User: The target is an Spx/MgsR family RNA polymerase-binding regulatory protein from Aestuariivirga sp.

Target sequence: MTIKLYGLSKCSTCQKATGWLDEHEIKHSFSDVKDNPVTKEQVATWSKSLGGWEKMINKAGYTWRGLPPEKTANLTEAKAVALAVANPSLIRRPLIEHKDGSVTVGFSKKIQDLLA

Starting minibinder: GKEEIEEEFKVDEKGNVYIRITLIKTGIYYYIPFPLGDRPGLTEEDVEDIEQVLDDIVEPLSKILSEKQLKKLIKEIKKFMKRVRRVAEEQKNQ

Predicted starting complex, target first:
Amino acid sequence: MTIKLYGLSKCSTCQKATGWLDEHEIKHSFSDVKDNPVTKEQVATWSKSLGGWEKMINKAGYTWRGLPPEKTANLTEAKAVALAVANPSLIRRPLIEHKDGSVTVGFSKKIQDLLA
Amino acid sequence: GKEEIEEEFKVDEKGNVYIRITLIKTGIYYYIPFPLGDRPGLTEEDVEDIEQVLDDIVEPLSKILSEKQLKKLIKEIKKFMKRVRRVAEEQKNQ
């Protein structure tokens, strides 16, 4: 029943999030997706909870820009999930599984207000 | 061998972002335009996306830059992100 964060341990936004949670004494766990690969089932669930892959994937990211255009054209949910599993840095960070089962990405003021 | 970098970090009044980091010795560069297009301004999500991009660029550079150069780059990135956040905040107030 703890909040679960997924991302990269050296990501500044992930560090901001875990530091903020520590400061506010909010119990959480953090999983580095390079060290603990995400599963297709996890990513599919996240995408569905977020309202679609475009809400989950950072298309401005360096990994996205480095992909061949044919791999990113006309993505379906299934293709986008597979792409994110193969390239977890595409997933907006931190991805947060809340106690109620809802999912968010990032650590905006809105998310901080939700947790406060 | 000391690698030297040149960084060009720009954000205009509309919130268009341009990131270029060049390794002077080799000429290798990272170029990330982040245009707003039809969007009215920068959201918090955009700001976080931009910061994530910079983190992703820093990771490979941490393997080839000296500790002093890396610290300087990180300082310049933090300074830039303050400008980006300022632009985003100003757009809210219109």

Advisor: All structures and binding outcomes discussed here are computed predictions, not experimental measurements.

User: Tell me whether the variant with E44D and E48D is predicted to gain or lose affinity.

Advisor: It loses predicted affinity. Both substitutions shorten an acidic side chain on the binder's helix. D44 still touches the target's S108 but drops the hydrogen bond to the K109 backbone. D48 keeps its bond to the target's F107 backbone but loses the one to S108. Shorter reach is a plausible cause, though neither substitution can be blamed alone.

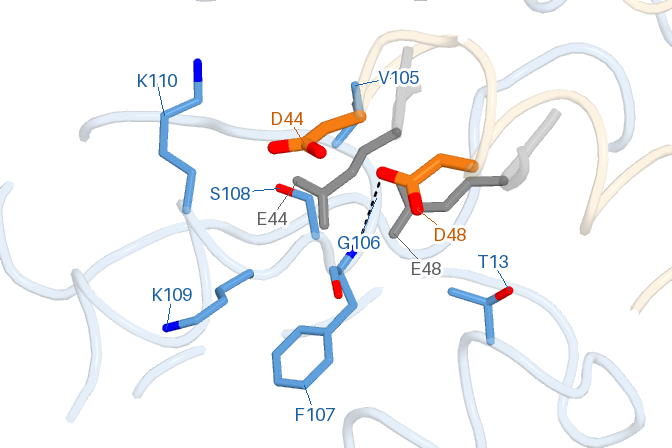
E44D and E48D near the target's G106 to K109, with old side chains gray, new ones orange and target residues blue. Dashes in these pictures mark polar contacts in a single prediction; the discussion ignores those that don't recur across predictions.

User: Does E51D weaken or strengthen modelled binding?

Advisor: It weakens modelled binding. The binder's E51 only grazes the target's S12 and T13, and aspartate grazes just T13. Contacts between a binder strand and the target's A60 and R65 also rearrange, but the small local change does not clearly explain the loss.

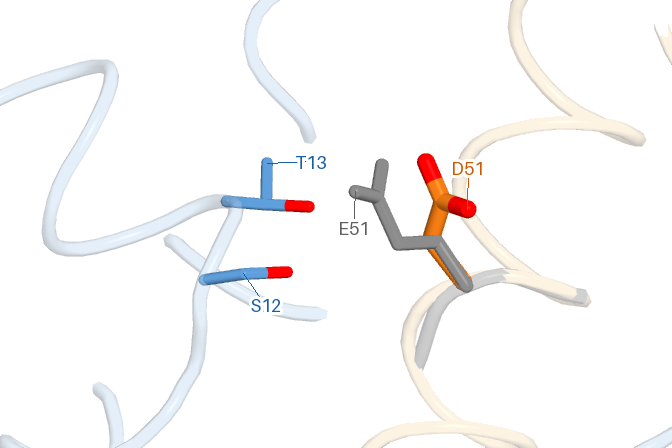
E51D beside the target's S12 and T13.

User: What verdict would you give D55E for predicted binding?

Advisor: Very favourable; predicted binding rises sharply, making this the best design so far. Like aspartate, E55 hydrogen-bonds to the side chain and backbone of the target's S12, though it no longer rests against C11. The pose shifts: the binder's E48 and Q52 reach the target's T13, and Q52 meets C11, while strand contacts with the target's Y62 and R65 disappear. The longer side chain may let the helix settle better while still holding S12.

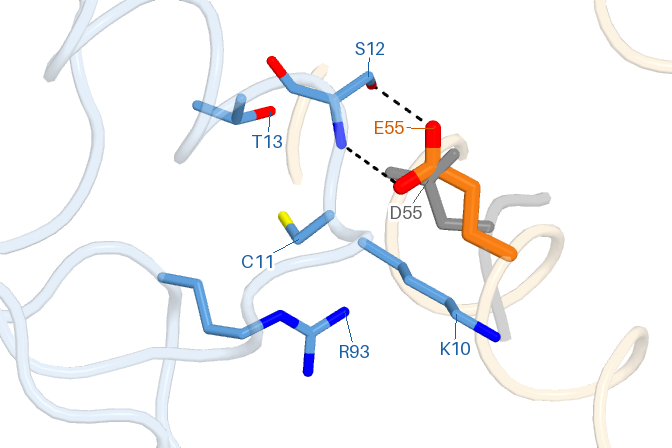
D55E with the target's K10, C11, S12, T13 and R93.

User: Evaluate the effect of I32A with E59Q on computed affinity.

Advisor: Computed affinity decreases steeply. In the best design so far, the binder's I32 lies against the target's W64, and its E59 forms a salt bridge with the target's K34. Alanine removes hydrophobic bulk and glutamine removes the charge. The variant has no reliable placement on the target, and either change could be responsible.

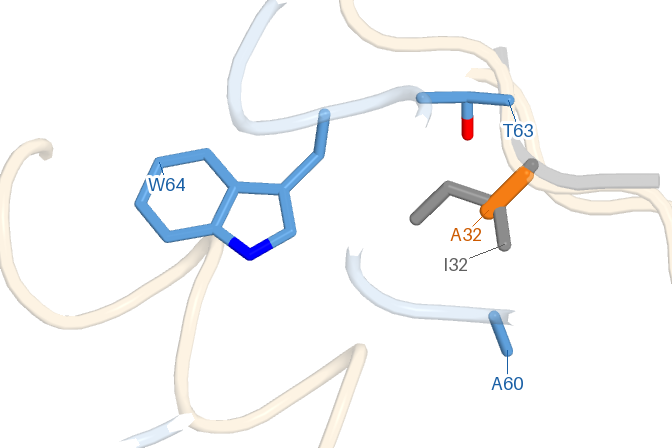
I32A near the target's A60, T63 and W64, overlaid on the earlier design's pose.

User: Does predicted binding survive D56G and E59M intact?

Advisor: No, it is predicted to weaken greatly. The binder's D56 pairs with the target's R65 and R93, and E59 with the target's K34. Neither replacement can form a salt bridge, and glycine may also loosen the helix. No convincing bound arrangement emerges, and the two effects cannot be separated.

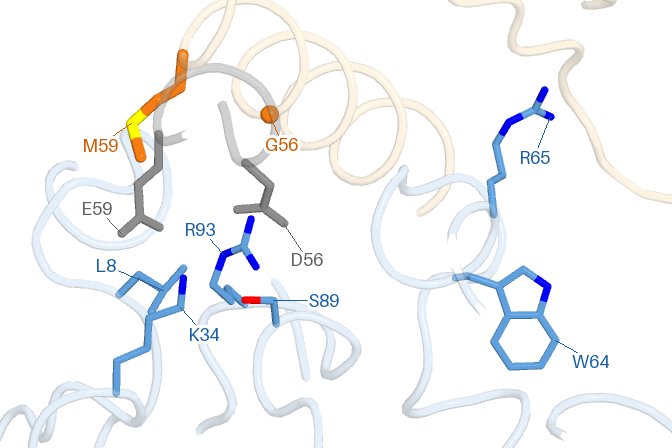
D56G and E59M with the target's K34, R65 and R93.

User: Tell me whether the E51R variant should gain or lose affinity in the model.

Advisor: It loses much of its modelled affinity. Since D55E, the binder's E51 hydrogen-bonds to the target's S12. With arginine, the complex cannot be modelled with confidence. Given the earlier aspartate result, this site seems to suit glutamate's combination of length and negative charge.

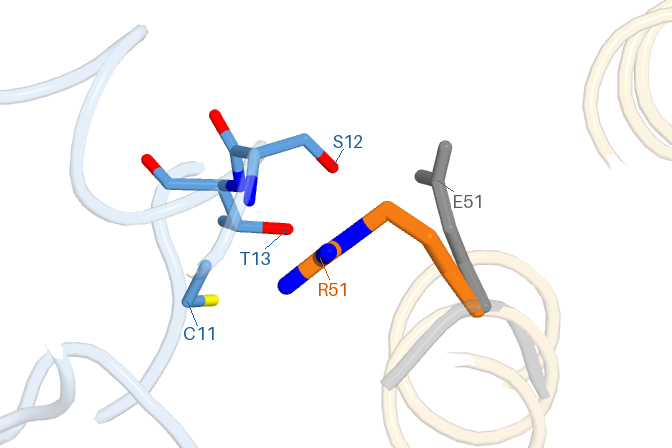
E51R near the target's C11, S12 and T13, overlaid on the earlier design's pose.

User: Is D49A expected to weaken or strengthen binding?

Advisor: It is expected to weaken binding considerably. The binder's D49 forms a salt bridge with the target's R92 and bonds through its own backbone to N58. Alanine merely brushes both. The binder's Q52 also loses its backbone bond to the target's R93, and D56 its pairing with R65, suggesting that the aspartate steadies neighbouring contacts.

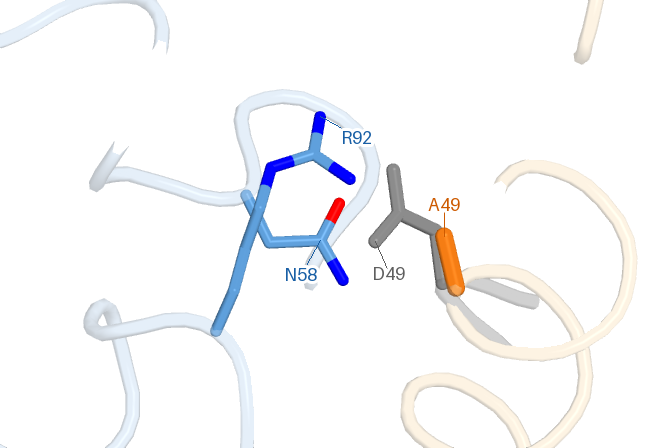
D49A with the target's N58 and R92.

User: What verdict do the predictions give E48Q?

Advisor: Strongly unfavourable; predicted binding drops far below the best design so far. The binder's E48 hydrogen-bonds to the target's backbone at F107 and S108. Glutamine fits the same space and keeps the F107 bond, but loses S108; the binder's D56 also lets go of the target's R65. A charged carboxylate probably suits these backbone NH groups better than a neutral amide.

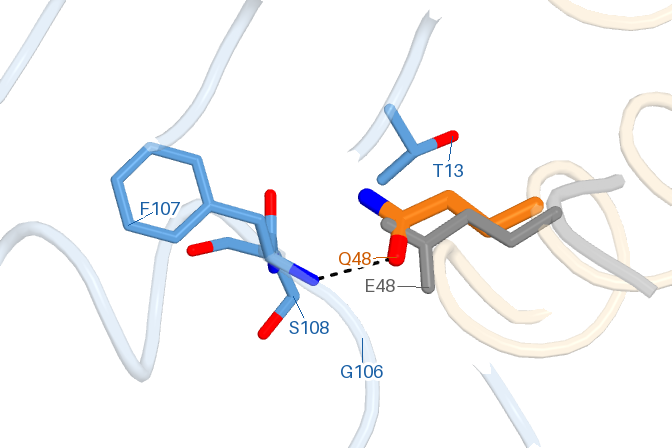
E48Q with the target's T13, G106, F107 and S108.

User: Evaluate how Y30F with E44S affects predicted affinity.

Advisor: Predicted affinity decreases substantially. The binder's Y30, which only skims the target's W64, loses its hydroxyl. Its E44, which lies against the target's S108 and bonds to the K109 backbone, becomes short and neutral. The model finds no dependable pose. Losing the glutamate is the more obvious explanation, but this pair cannot establish that.

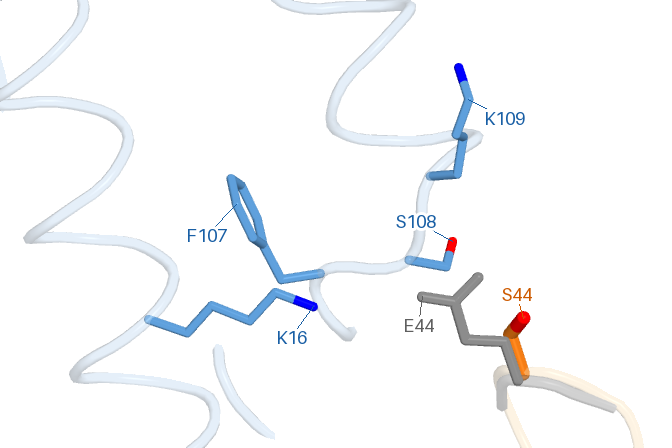
E44S near the target's F107, S108 and K109, overlaid on the earlier design's pose.

User: Does modelled binding survive Y31E and E55P intact?

Advisor: No, modelled binding weakens severely, and the binder's position becomes uncertain. Its Y31 has only slight contact with the target's T63, whereas E55 hydrogen-bonds to the target's S12. Proline cannot reproduce those bonds and tends to disrupt helices, although replacing the strand's aromatic residue with an acid may also contribute.

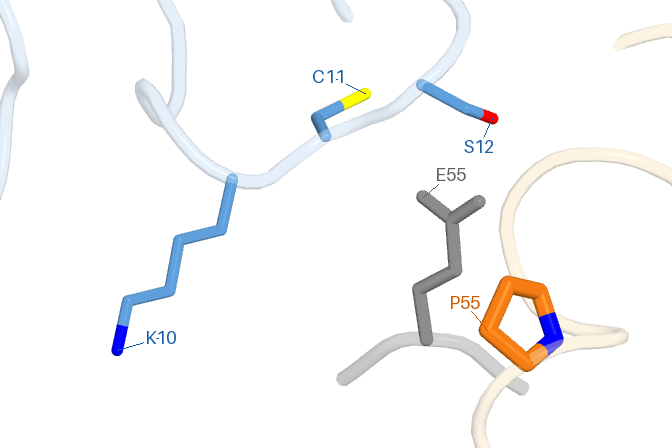
E55P with the target's K10, C11 and S12.

User: Tell me whether the variant with V53A and S62E gains or loses computed affinity.

Advisor: It gains computed affinity and becomes the best design so far. The smaller A53 still sits against the target's A60. The binder's S62 has no lasting contact, but E62 forms a salt bridge with the target's K10. The binder's Y30 and P33 regain the target's Y62 and R65 respectively, while its I57 and P60 leave W64 and its D56 leaves R65. Both the added charge pair and a closer fit could help; neither is isolated.

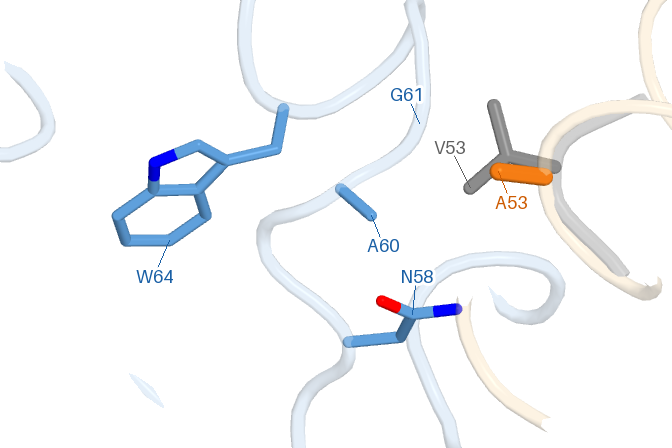
V53A with the target's N58, A60, G61 and W64.

User: Does P60L weaken or strengthen predicted binding?

Advisor: It weakens predicted binding. The binder's P60 now rests on the target's Y62, and so does leucine. The binder's D49 gains packing with the target's R92, but A53 loses touch with the target's A60. Replacing proline may alter the helix's shape, though the contacts offer no firm explanation.

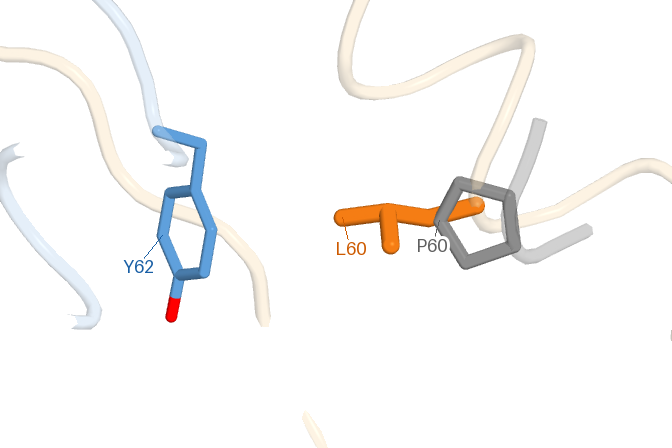
P60L beside the target's Y62.

User: What verdict would you give Y30L for modelled binding?

Advisor: Unfavourable; modelled binding goes down. Leucine retains the tyrosine's contact with the target's Y62, and the binder's I32 gains one with the target's R65. The contacts therefore do not account for the decline, though a flat aromatic ring may suit Y62 better than a branched chain.

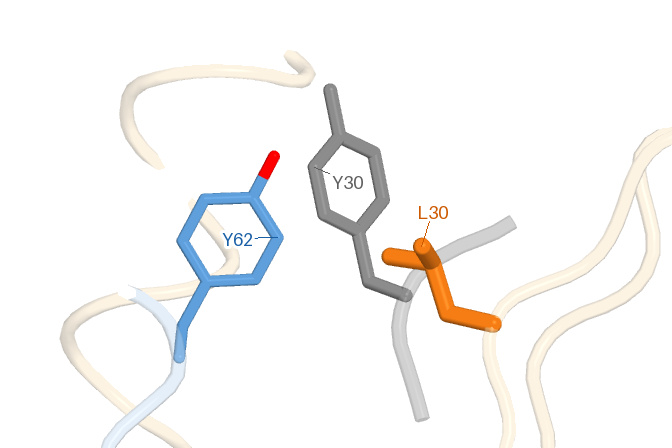
Y30L beside the target's Y62.

User: Evaluate the effect of E48Q with E59V on expected affinity.

Advisor: Expected affinity decreases markedly. The binder's Q48 keeps only the bond to the target's F107 backbone, giving up T13, G106 and S108. V59 loses the salt bridge to the target's K34 and finds no stable replacement. E48Q alone is already costly in the earlier design, so valine's share is unknown.

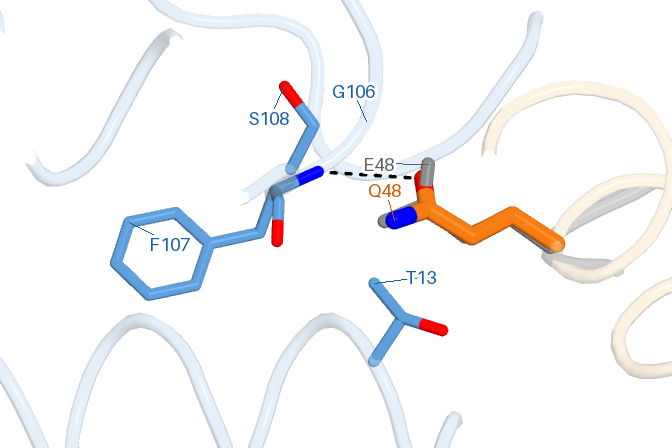
E48Q with the target's T13, G106, F107 and S108.

User: Does computed binding survive D49Y intact?

Advisor: No, computed binding weakens a great deal. Tyrosine lies against the target's N58 and R92, but the backbone hydrogen bond and salt bridge are gone. The binder's E48 and Q52 also lose the target's T13, and Q52 loses C11. With small and large neutral residues both faring poorly, the aspartate's charge appears important.

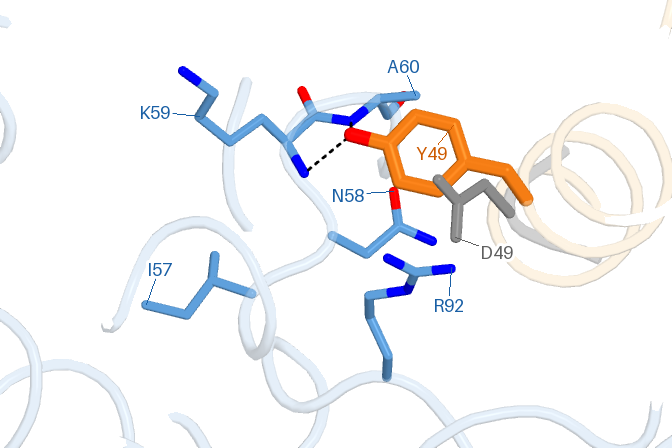
D49Y with the target's N58, K59, A60 and R92.

User: Tell me whether the variant with P33D and A53V is predicted to gain or lose affinity.

Advisor: It suffers a large loss of predicted affinity. The binder's P33 nestles against the target's R65 and hydrogen-bonds to it through its backbone; aspartate hardly reaches R65 despite the opposite charge. The restored V53 touches the target's G61 as well as A60, while the binder's P60 loses the target's Y62. Altered strand geometry or extra bulk could be responsible.

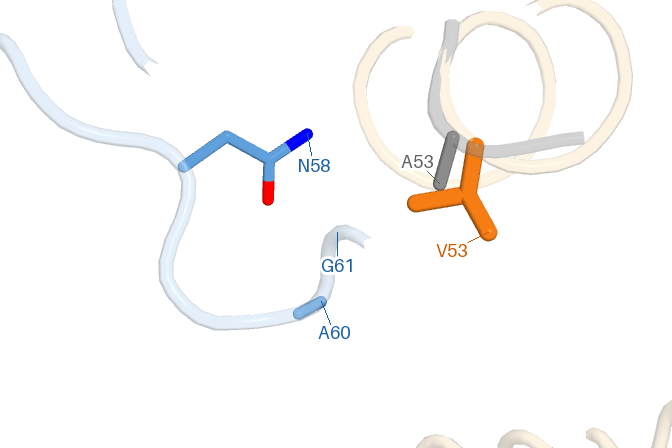
A53V with the target's N58, A60 and G61.

User: Does E48I weaken or strengthen binding in the model?

Advisor: It greatly weakens modelled binding. Isoleucine cannot accept hydrogen bonds from the target's F107 and S108 backbone and makes only glancing contacts around the site. The binder's Q52 also loses its bond to the target's T13. Hydrophobic bulk seems a poor replacement for the carboxylate.

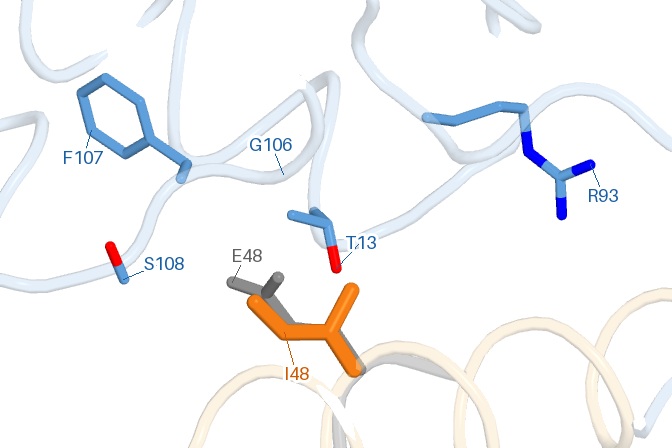
E48I with the target's T13, R93, G106, F107 and S108.

User: What verdict would you give E48N for predicted binding?

Advisor: Unfavourable; predicted binding goes down. Asparagine, both shorter and neutral, keeps none of the glutamate's contacts steadily, and the binder's Q52 again loses its bond to the target's T13. This fits a need for both reach and charge, though the contacts do not explain why the decline is milder than with glutamine or isoleucine.

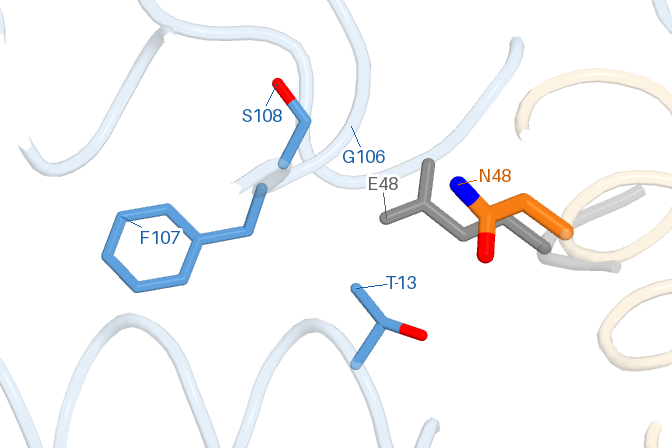
E48N with the target's T13, G106, F107 and S108.

User: Evaluate the effect of P33F on modelled affinity.

Advisor: Modelled affinity decreases. Phenylalanine loses the proline's packing and backbone bond with the target's R65. The binder's Y30 and P60 leave the target's Y62, while its Y30 and I57 meet W64 and its Y31 meets T63. Proline may hold the backbone in a shape that suits R65.

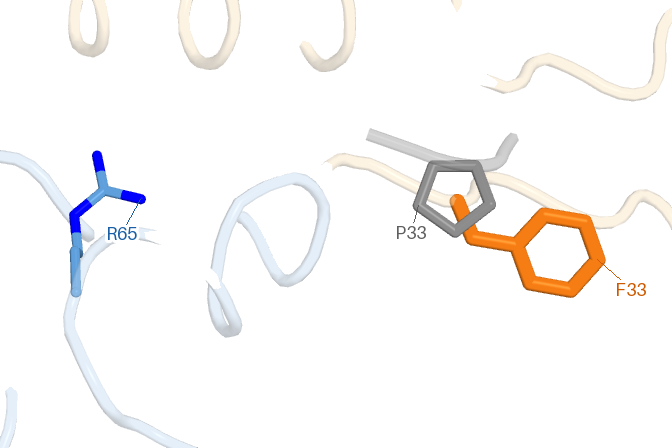
P33F beside the target's R65.

User: Which design comes out best overall, and what does this target want from a binder?

Advisor: The best design carries V53A, D55E and S62E. It is predicted to bind far better than the start, with a confidently modelled interface.

Final sequence: GKEEIEEEFKVDEKGNVYIRITLIKTGIYYYIPFPLGDRPGLTEEDVEDIEQALEDIVEPLEKILSEKQLKKLIKEIKKFMKRVRRVAEEQKNQ

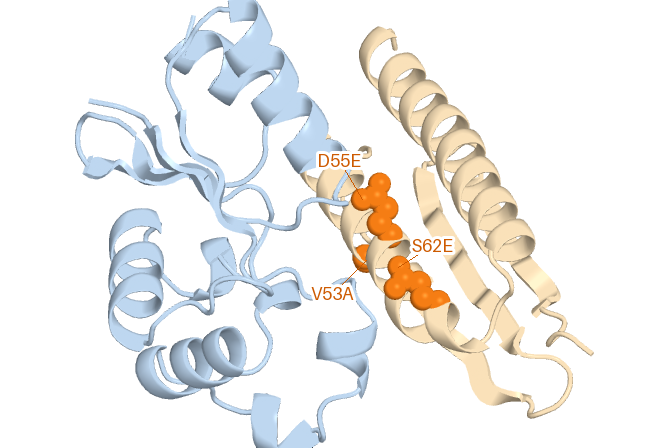
The final complex, with the target pale blue, the binder pale orange and side chains that differ from the start as orange spheres.

The predictions favor an acidic helix face with side chains of the right length. The clearest preferences are the binder's E48 against the target's F107 and S108 backbone, D49 against R92, and E51 and E55 at S12. The binder's Q52 links the target's C11, T13 and R93. Further acids surround these: the binder's E44 meets the target's K109 backbone, D56 pairs with R93, E59 with K34 and E62 with K10. Their individual value is less certain because they change only in paired substitutions.

Alongside the acids, the predictions favor keeping the binder's Y30 and P60 against the target's Y62, and P33 against R65. The binder's F34 and A53 cover the target's A60, with alanine supported only together with E62.

They argue against shortening the key glutamates, neutralizing positions 48 or 49, reversing the charge at 51, or swapping the interface prolines for larger hydrophobic residues. Putting glycine or a new proline into the helix also looks risky, though each appears only alongside another substitution.